# Mutations in a nanobody modeled against a RelE family toxin

The target is a type II toxin-antitoxin system RelE family toxin from Corynebacterium, possibly a single domain, with the sequence: MKFTKQATKELRKIRQGNPDIFRKIRESIKDLAENPFPNGYKKLKGEDDAYRIRVGSYRVLYTVKDAELLIEVFRVGPRGDVYKHITQ

The starting binder is a 120-residue nanobody (VHH): QVQLQESGGGLVQAGGSLRLSCAASGSISTILQTGWYRQAPGKQRELLASILANGKTTYADSVKDRFTISRDNAKNTVYLQINSLKPEDTAVYYCNSNISLRGGSSDEYWGQGTQVTVSS

Predicted starting complex, target first:
Amino acid sequence: MKFTKQATKELRKIRQGNPDIFRKIRESIKDLAENPFPNGYKKLKGEDDAYRIRVGSYRVLYTVKDAELLIEVFRVGPRGDVYKHITQ
Amino acid sequence: QVQLQESGGGLVQAGGSLRLSCAASGSISTILQTGWYRQAPGKQRELLASILANGKTTYADSVKDRFTISRDNAKNTVYLQINSLKPEDTAVYYCNSNISLRGGSSDEYWGQGTQVTVSS
């Protein structure tokens, strides 16, 4: 499992500002390594290979590629923030 | 363009079995995940079983003793073997797959469904 520089920065900020939600986000990301299509996932329309899960008011945006189910988390943040640069 | 087509449904007596098929066609590189669902009239669609590209399977508790999901990658087909059928299993059965295309991105696809009717 890989993280982009932006996702890493976002996770660091969340850890500083809300450690409780950070812990829940971390556990949900860990679960993605076992199953990248957990209950409540959605495909992001207009974005290649991209999916999201919800953790409270936060979203984790990730890609899944190849038969090995390679995961890259590329955004983590509140709903209003993570979709600013995603077009359909 | 990818199409999913379910087949293998029909009318069967209680205690019988059916093998449902979900065949994917198109310029497919990998079926990342397939889930089998069902929906009876007036009820919500429910997930029955799933299979990942790495072969890992998951089953709903209500069906895990009677249903078996499997795949044939050479045919781009996922199967659901449904045994010991009861009238309560009567529903439209759907497959849903996340599929990676050759030279392209992945997306989610739904089949149109196949009717299973179990008579007492």

In the starting complex, the binder's CDR1 and CDR2 cover target Phe37, Ala67 and Leu69 and form a salt bridge with target Glu34. Its CDR3 hydrogen-bonds to target Tyr41, Asp48, Asp49 and Tyr51. Most of these target residues lie in loops, although Glu34 is in a helix and Tyr51 in a strand.

All structures are computed, and every effect on binding is a prediction rather than a measurement. Numbering is sequential along each chain and follows no antibody scheme. Each mutant of the binder is compared with its parent, the best design up to that point.

## p.Gln33Met/p.Ser106Ala/p.Asp107Asn

Predicted affinity following p.Gln33Met/p.Ser106Ala/p.Asp107Asn turns out lower, so the parent stays. In CDR1, Met33 meets target Asn35, whereas the glutamine lay against Phe37. In CDR3, Ala106 has no hydroxyl and loses the serine's hydrogen bonds to target Asp49 and Tyr51, while position 107 still only grazes target Lys43. Binder Asn98 also lets go of target Tyr51. These losses probably outweigh a new hydrogen bond from binder Ser105 to target Lys43.

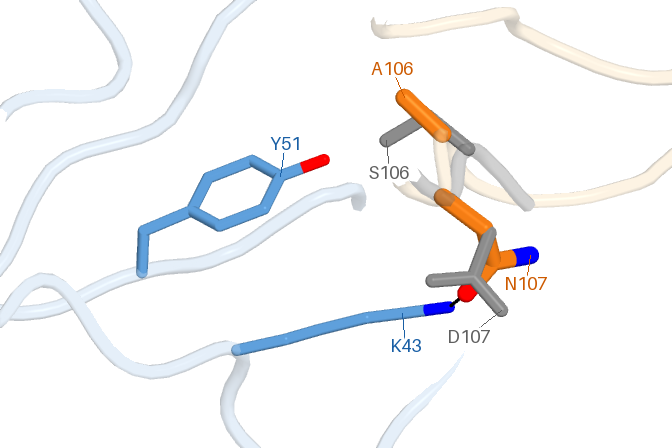
p.Ser106Ala/p.Asp107Asn near target Lys43 and Tyr51, with the old binder laid onto the new pose, old side chains in gray, new ones in orange and target residues in blue. Each close-up shows one of several predicted models, with close polar atoms joined by dashes; the discussion ignores those that don't recur across predictions.

## p.Ala53Leu/p.Asn98Met/p.Ser105Arg

With p.Ala53Leu/p.Asn98Met/p.Ser105Arg, the modeled hold on the target loosens sharply, and the mutant is discarded. In the parent, Ala53 of CDR2 rests on target Ala67 and Leu69, Asn98 bonds to target Tyr41 and Tyr51, and Ser105 bonds to target Asp48. All three replacements are larger, but the mutant has no reliable pose from which to assign a cause.

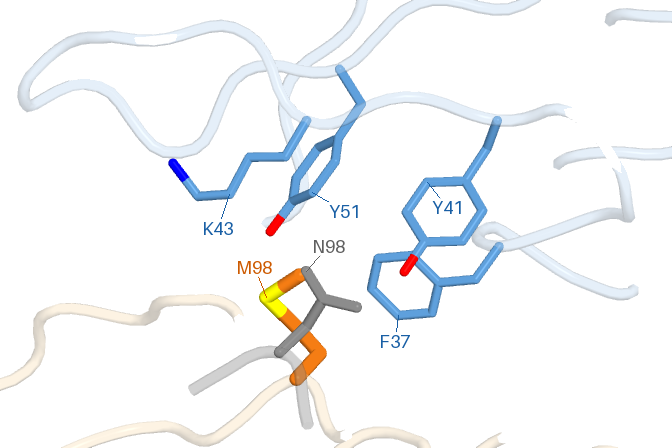
p.Asn98Met with target Phe37, Tyr41, Lys43 and Tyr51.

## p.Asp107Asn

If the binder takes on p.Asp107Asn alone, its engagement is predicted to be enhanced, and this mutant becomes the parent. Acid and amide both merely brush target Lys43, and the only new contact is between binder Asn98 and target Tyr41. The contacts explain little of the gain, but the result suggests that the first mutant suffered from its other mutations.

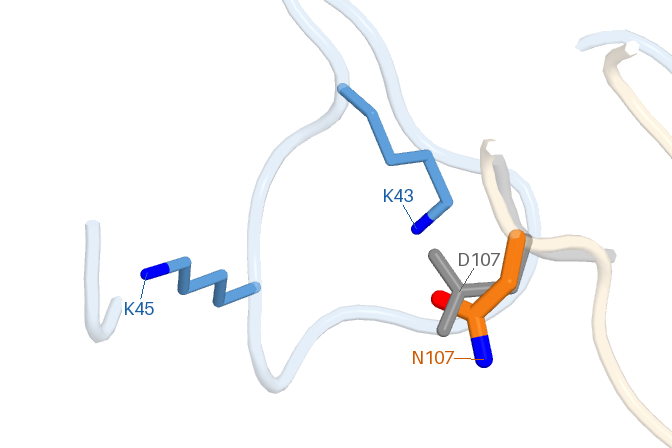
p.Asp107Asn with target Lys43 and Lys45.

## p.Glu108Gln

With p.Glu108Gln, the binder is expected to hold the target less firmly, and the glutamate is kept. Either side chain at this CDR3 position hydrogen-bonds to target Tyr41, so no lost contact accounts for the decline. A carboxylate may simply accept that bond more strongly, or better complement the nearby target Lys43.

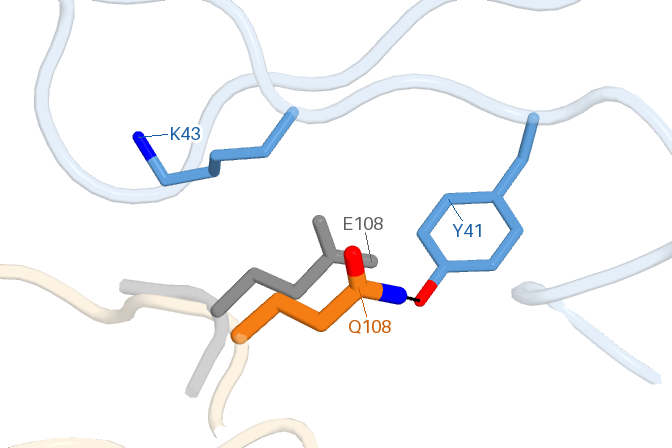
p.Glu108Gln with target Tyr41 and Lys43.

## p.Thr30Ile/p.Gln33Phe/p.Ser106Asn

Computed affinity following p.Thr30Ile/p.Gln33Phe/p.Ser106Asn comes out lower, leaving the parent in place. In CDR1, Ile30 and Phe33 keep their predecessors' partners, target Ala67 and Phe37 respectively. Asn106 adds hydrogen bonds to target Asp49 and the backbone of target Val64, but its own backbone no longer bonds to target Lys43. Binder Ala53 also leaves target Leu69. These mixed changes do not clearly explain the decline.

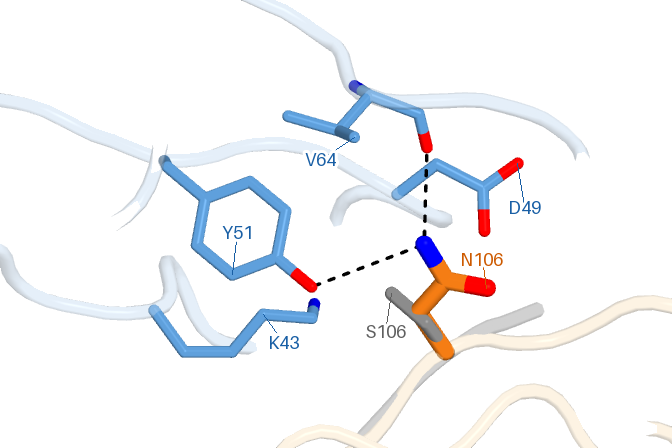
p.Ser106Asn with target Lys43, Asp49, Tyr51 and Val64.

## p.Asn98Val

With p.Asn98Val, the predicted hold loosens, and the parent is retained. Valine sits against the same aromatic cluster as asparagine, target Phe37, Tyr41 and Tyr51, but cannot hydrogen-bond to the tyrosines. In this parent, which has glutamine at position 33, nonpolar packing apparently does not repay the lost bonds.

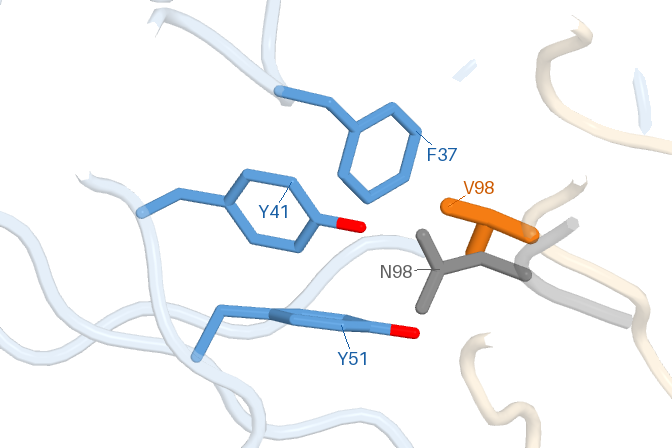
p.Asn98Val with target Phe37, Tyr41 and Tyr51.

## p.Leu32Met/p.Ala53Lys/p.Ser106Ala

If the binder takes on p.Leu32Met/p.Ala53Lys/p.Ser106Ala, its modeled engagement is severely impaired, and none of these mutations is kept. Leu32 of CDR1 and Ala53 together covered target Phe37, Ala67 and Leu69. Both replacements turn to target Asp66 instead, where Lys53 forms a salt bridge. Ala106 again loses the serine's hydrogen bonds, and binder Glu108 loses its bond to target Tyr41. An exposed salt bridge is probably poor compensation for so much lost packing and hydrogen bonding.

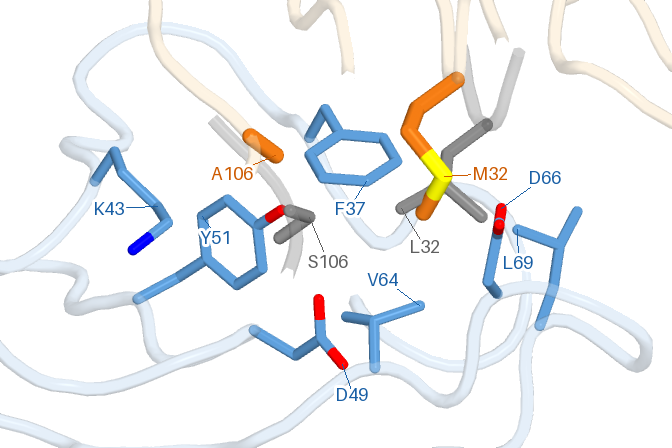
p.Leu32Met/p.Ser106Ala with target Phe37, Lys43, Asp49, Tyr51, Asp66 and Leu69.

## p.Thr30Ala/p.Leu32Ala/p.Leu52Val

With p.Thr30Ala/p.Leu32Ala/p.Leu52Val, the binder is predicted to hold the target far less firmly, so the parent stands. The original side chains, in CDR1 and CDR2, cover target Pro36, Phe37, Ala67 and Leu69. Shortening all three plausibly leaves this nonpolar surface underfilled, although no dependable pose emerges to confirm it.

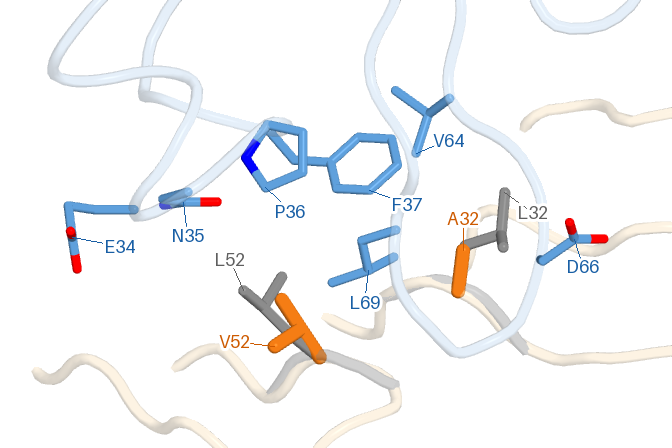
p.Leu32Ala/p.Leu52Val laid onto the parent's pose, with target Pro36, Phe37 and Leu69.

## p.Thr30Ile/p.Gln33Phe/p.Asn98Val

Predicted affinity following p.Thr30Ile/p.Gln33Phe/p.Asn98Val turns out higher, making this mutant the parent. Ile30 stays on target Ala67. Phe33 reaches target Tyr41 as well as Phe37, and Val98 lies against both rings and Tyr51, again without hydrogen bonds. The interface shifts as binder Leu47 (in the framework), Leu52 and Asn96 meet target Asn39, Asn35 and Tyr41 respectively. Meanwhile, binder Leu32 leaves target Phe37, and binder Ala53 leaves target Ala67 and Leu69.

Each of these mutations appeared earlier in a less favorable mutant. Phe33 and Val98 may work as a pair, forming a continuous nonpolar surface over the target's aromatic rings.

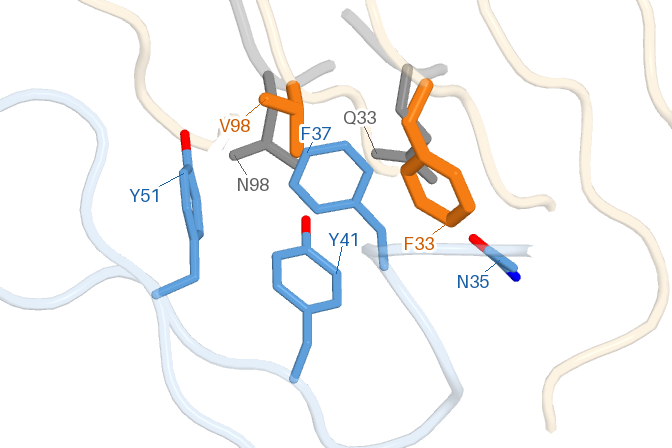
p.Gln33Phe/p.Asn98Val with target Asn35, Phe37, Tyr41 and Tyr51.

## p.Phe33Gln

With the reversion p.Phe33Gln, the computed hold loosens greatly, and phenylalanine stays. Glutamine touches target Phe37 but not Tyr41. Binder Leu47 and Leu52 lose target Asn39 and Asn35, and binder Asn96 loses a hydrogen bond to target Tyr41, while binder Leu32 and Ala53 regain some earlier contacts. This single change shows that the new parent depends on Phe33, probably because its ring supports the shifted arrangement.

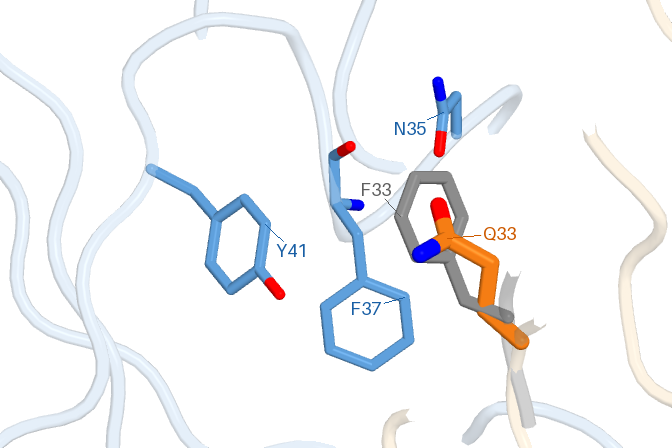
p.Phe33Gln with target Asn35, Phe37 and Tyr41.

## p.Ser50Ile/p.Asn96Asp/p.Asn107Leu

If the binder takes on p.Ser50Ile/p.Asn96Asp/p.Asn107Leu, its engagement is expected to be greatly impaired, and the parent is unchanged. Ser50 of CDR2 scarcely reaches target Asn35, while in CDR3 Asn96 bonds to target Tyr41 and Asn107 now rests on target Lys43. Added bulk or a partly buried charge could be responsible, but the pose is too uncertain to tell.

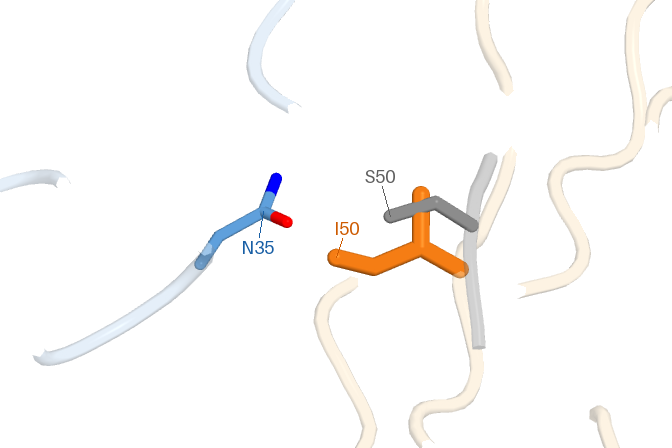
p.Ser50Ile with target Asn35.

## p.Asn107Asp

With p.Asn107Asp, the modeled binder holds the target about as firmly, so the parent is not replaced. Both residues lie against target Lys43, and binder Glu108 gains a hydrogen bond to that lysine's backbone without evident benefit. The earlier advantage of asparagine thus seems to depend on the surrounding sequence.

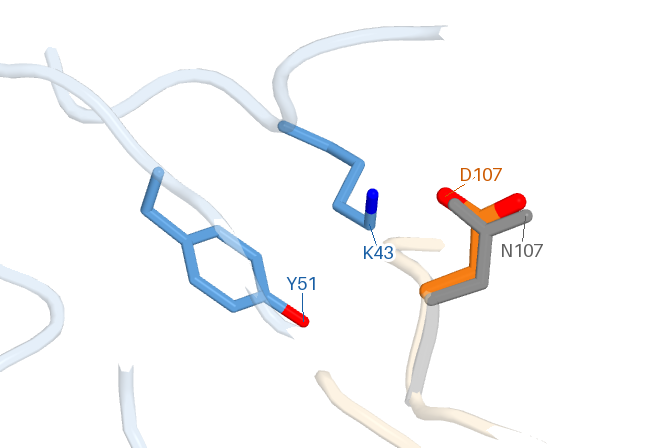
p.Asn107Asp with target Lys43 and Tyr51.

## p.Phe33Met/p.Asn96Ser/p.Ser106Tyr

Computed affinity following p.Phe33Met/p.Asn96Ser/p.Ser106Tyr is much lower, and the mutant is set aside. It removes the ring covering target Phe37 and Tyr41, shortens a hydrogen-bonding partner of that tyrosine, and puts a bulky ring where serine bonded to target Asp49 and Tyr51. With no trustworthy pose, these effects cannot be separated.

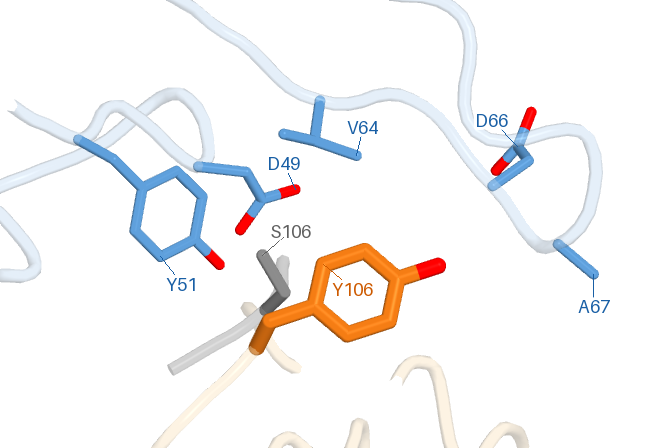
p.Ser106Tyr with target Asp49, Tyr51 and Val64.

## p.Phe33Leu/p.Val98Leu/p.Asn107Ser

With p.Phe33Leu/p.Val98Leu/p.Asn107Ser, the predicted hold loosens markedly, and the parent remains. Leu98 keeps the valine's aromatic partners, but Leu33 misses target Tyr41 and Ser107 makes no stable contact. As with the glutamine reversion, binder Leu47 and Leu52 lose target Asn39 and Asn35. The resemblance suggests that hydrophobicity alone is insufficient at position 33, though the other mutations may contribute.

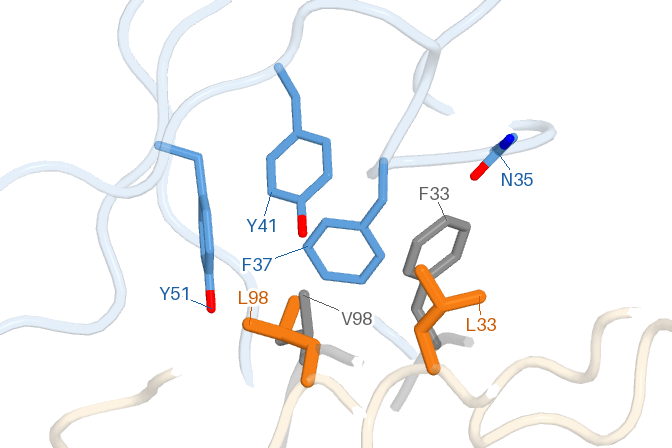
p.Phe33Leu/p.Val98Leu with target Asn35, Phe37, Tyr41 and Tyr51.

## p.Ile30Val/p.Phe33Ile/p.Ser106Lys

If the binder takes on p.Ile30Val/p.Phe33Ile/p.Ser106Lys, its predicted engagement is badly impaired, and the parent is kept. The mutations shrink the side chains facing target Ala67, Phe37 and Tyr41, and place a long cation where serine bonded to target Asp49 and Tyr51. No convincing pose results, so any attraction between the lysine and that aspartate evidently fails to rescue the mutant.

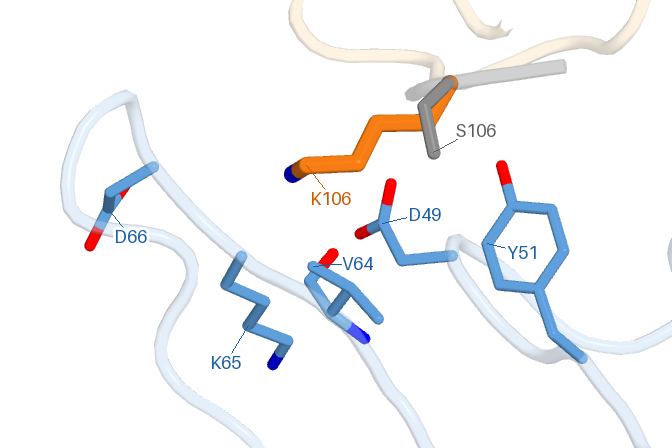
p.Ser106Lys laid onto the parent's pose, with target Asp49, Tyr51 and Val64.

## p.Ser105Arg/p.Ser106Asn/p.Asn107Asp

With p.Ser105Arg/p.Ser106Asn/p.Asn107Asp, the binder is predicted to hold the target more firmly, and this mutant becomes the parent. Arg105 adds a salt bridge to target Asp48, which serine only touched. Asn106 keeps the hydrogen bonds to target Asp49 and Tyr51, packs against that aspartate and bonds to the backbone of target Val64. Asp107 remains on target Lys43. Since p.Asn107Asp alone made little difference, the gain probably comes from position 105, 106 or both, even though each of those mutations appeared earlier in an unfavorable combination.

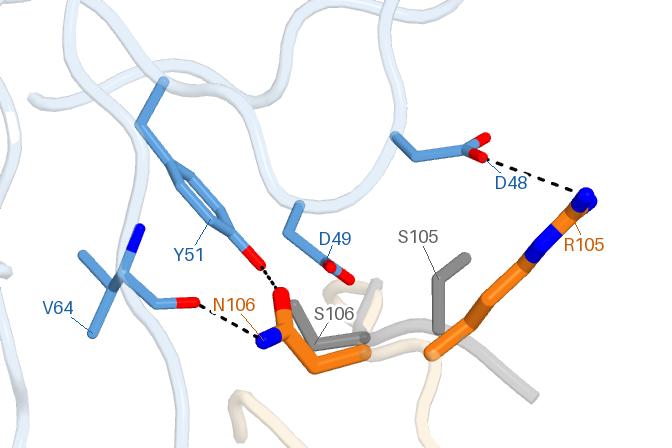
p.Ser105Arg/p.Ser106Asn with target Asp48, Asp49, Tyr51 and Val64.

## p.Asn106Asp

Predicted affinity following p.Asn106Asp turns out far lower, and asparagine is retained. Aspartate has nearly the same shape but cannot donate side-chain hydrogen bonds. Those to target Asp49, Tyr51 and Val64 disappear, although the binder's backbone still bonds to the target aspartate. The new carboxylate also sits close to that like charge, and binder Arg105 loses its packing on target Asp48. Repulsion and the missing donor probably both contribute.

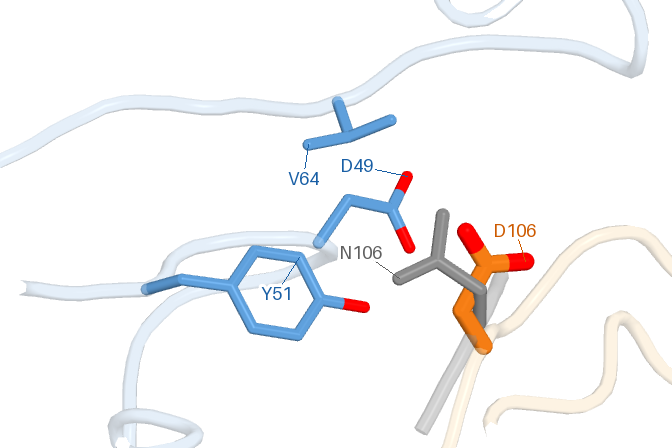
p.Asn106Asp with target Asp49, Tyr51 and Val64.

## The final design

The best design overall carries p.Thr30Ile/p.Gln33Phe/p.Asn98Val/p.Ser105Arg/p.Ser106Asn, with position 107 back at its original aspartate. It has a confidently modeled interface and is predicted to bind far better than the starting nanobody.

Its sequence is: QVQLQESGGGLVQAGGSLRLSCAASGSISIILFTGWYRQAPGKQRELLASILANGKTTYADSVKDRFTISRDNAKNTVYLQINSLKPEDTAVYYCNSVISLRGGRNDEYWGQGTQVTVSS

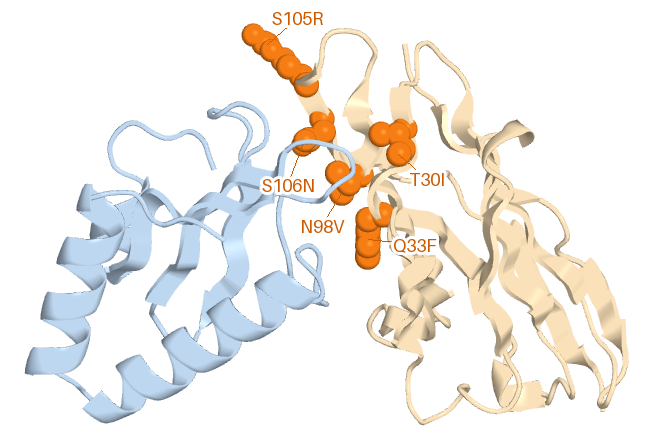
The final complex, with the target in pale blue, the binder in pale orange and side chains that differ from the start as orange spheres.

## What the target asks of a binder

The predictions favor nonpolar cover over target Phe37, Tyr41 and Tyr51, supplied by an aromatic ring at binder position 33 together with a compact valine at 98. Around this core, binder Leu32 and Leu52 cover target Leu69, binder Leu47 meets target Asn39, and binder Lys56 pairs with target Glu34. Binder Asn96 and Glu108 hydrogen-bond to target Tyr41, with the acid preferred over the amide at 108.

At the acidic loop containing target Asp48 and Asp49, the favored combination is arginine at binder position 105 and a small, neutral hydrogen-bond donor, asparagine, at 106. Position 107 accepts aspartate or asparagine once the core is in place.

The clearest changes to avoid are a negative charge at 106, loss of the ring at 33, and valine at 98 without that ring. Combinations that shorten the leucines at 32 and 52, enlarge Ala53, or put alanine, tyrosine or lysine at 106 are also disfavored, although the predictions do not isolate those individual mutations.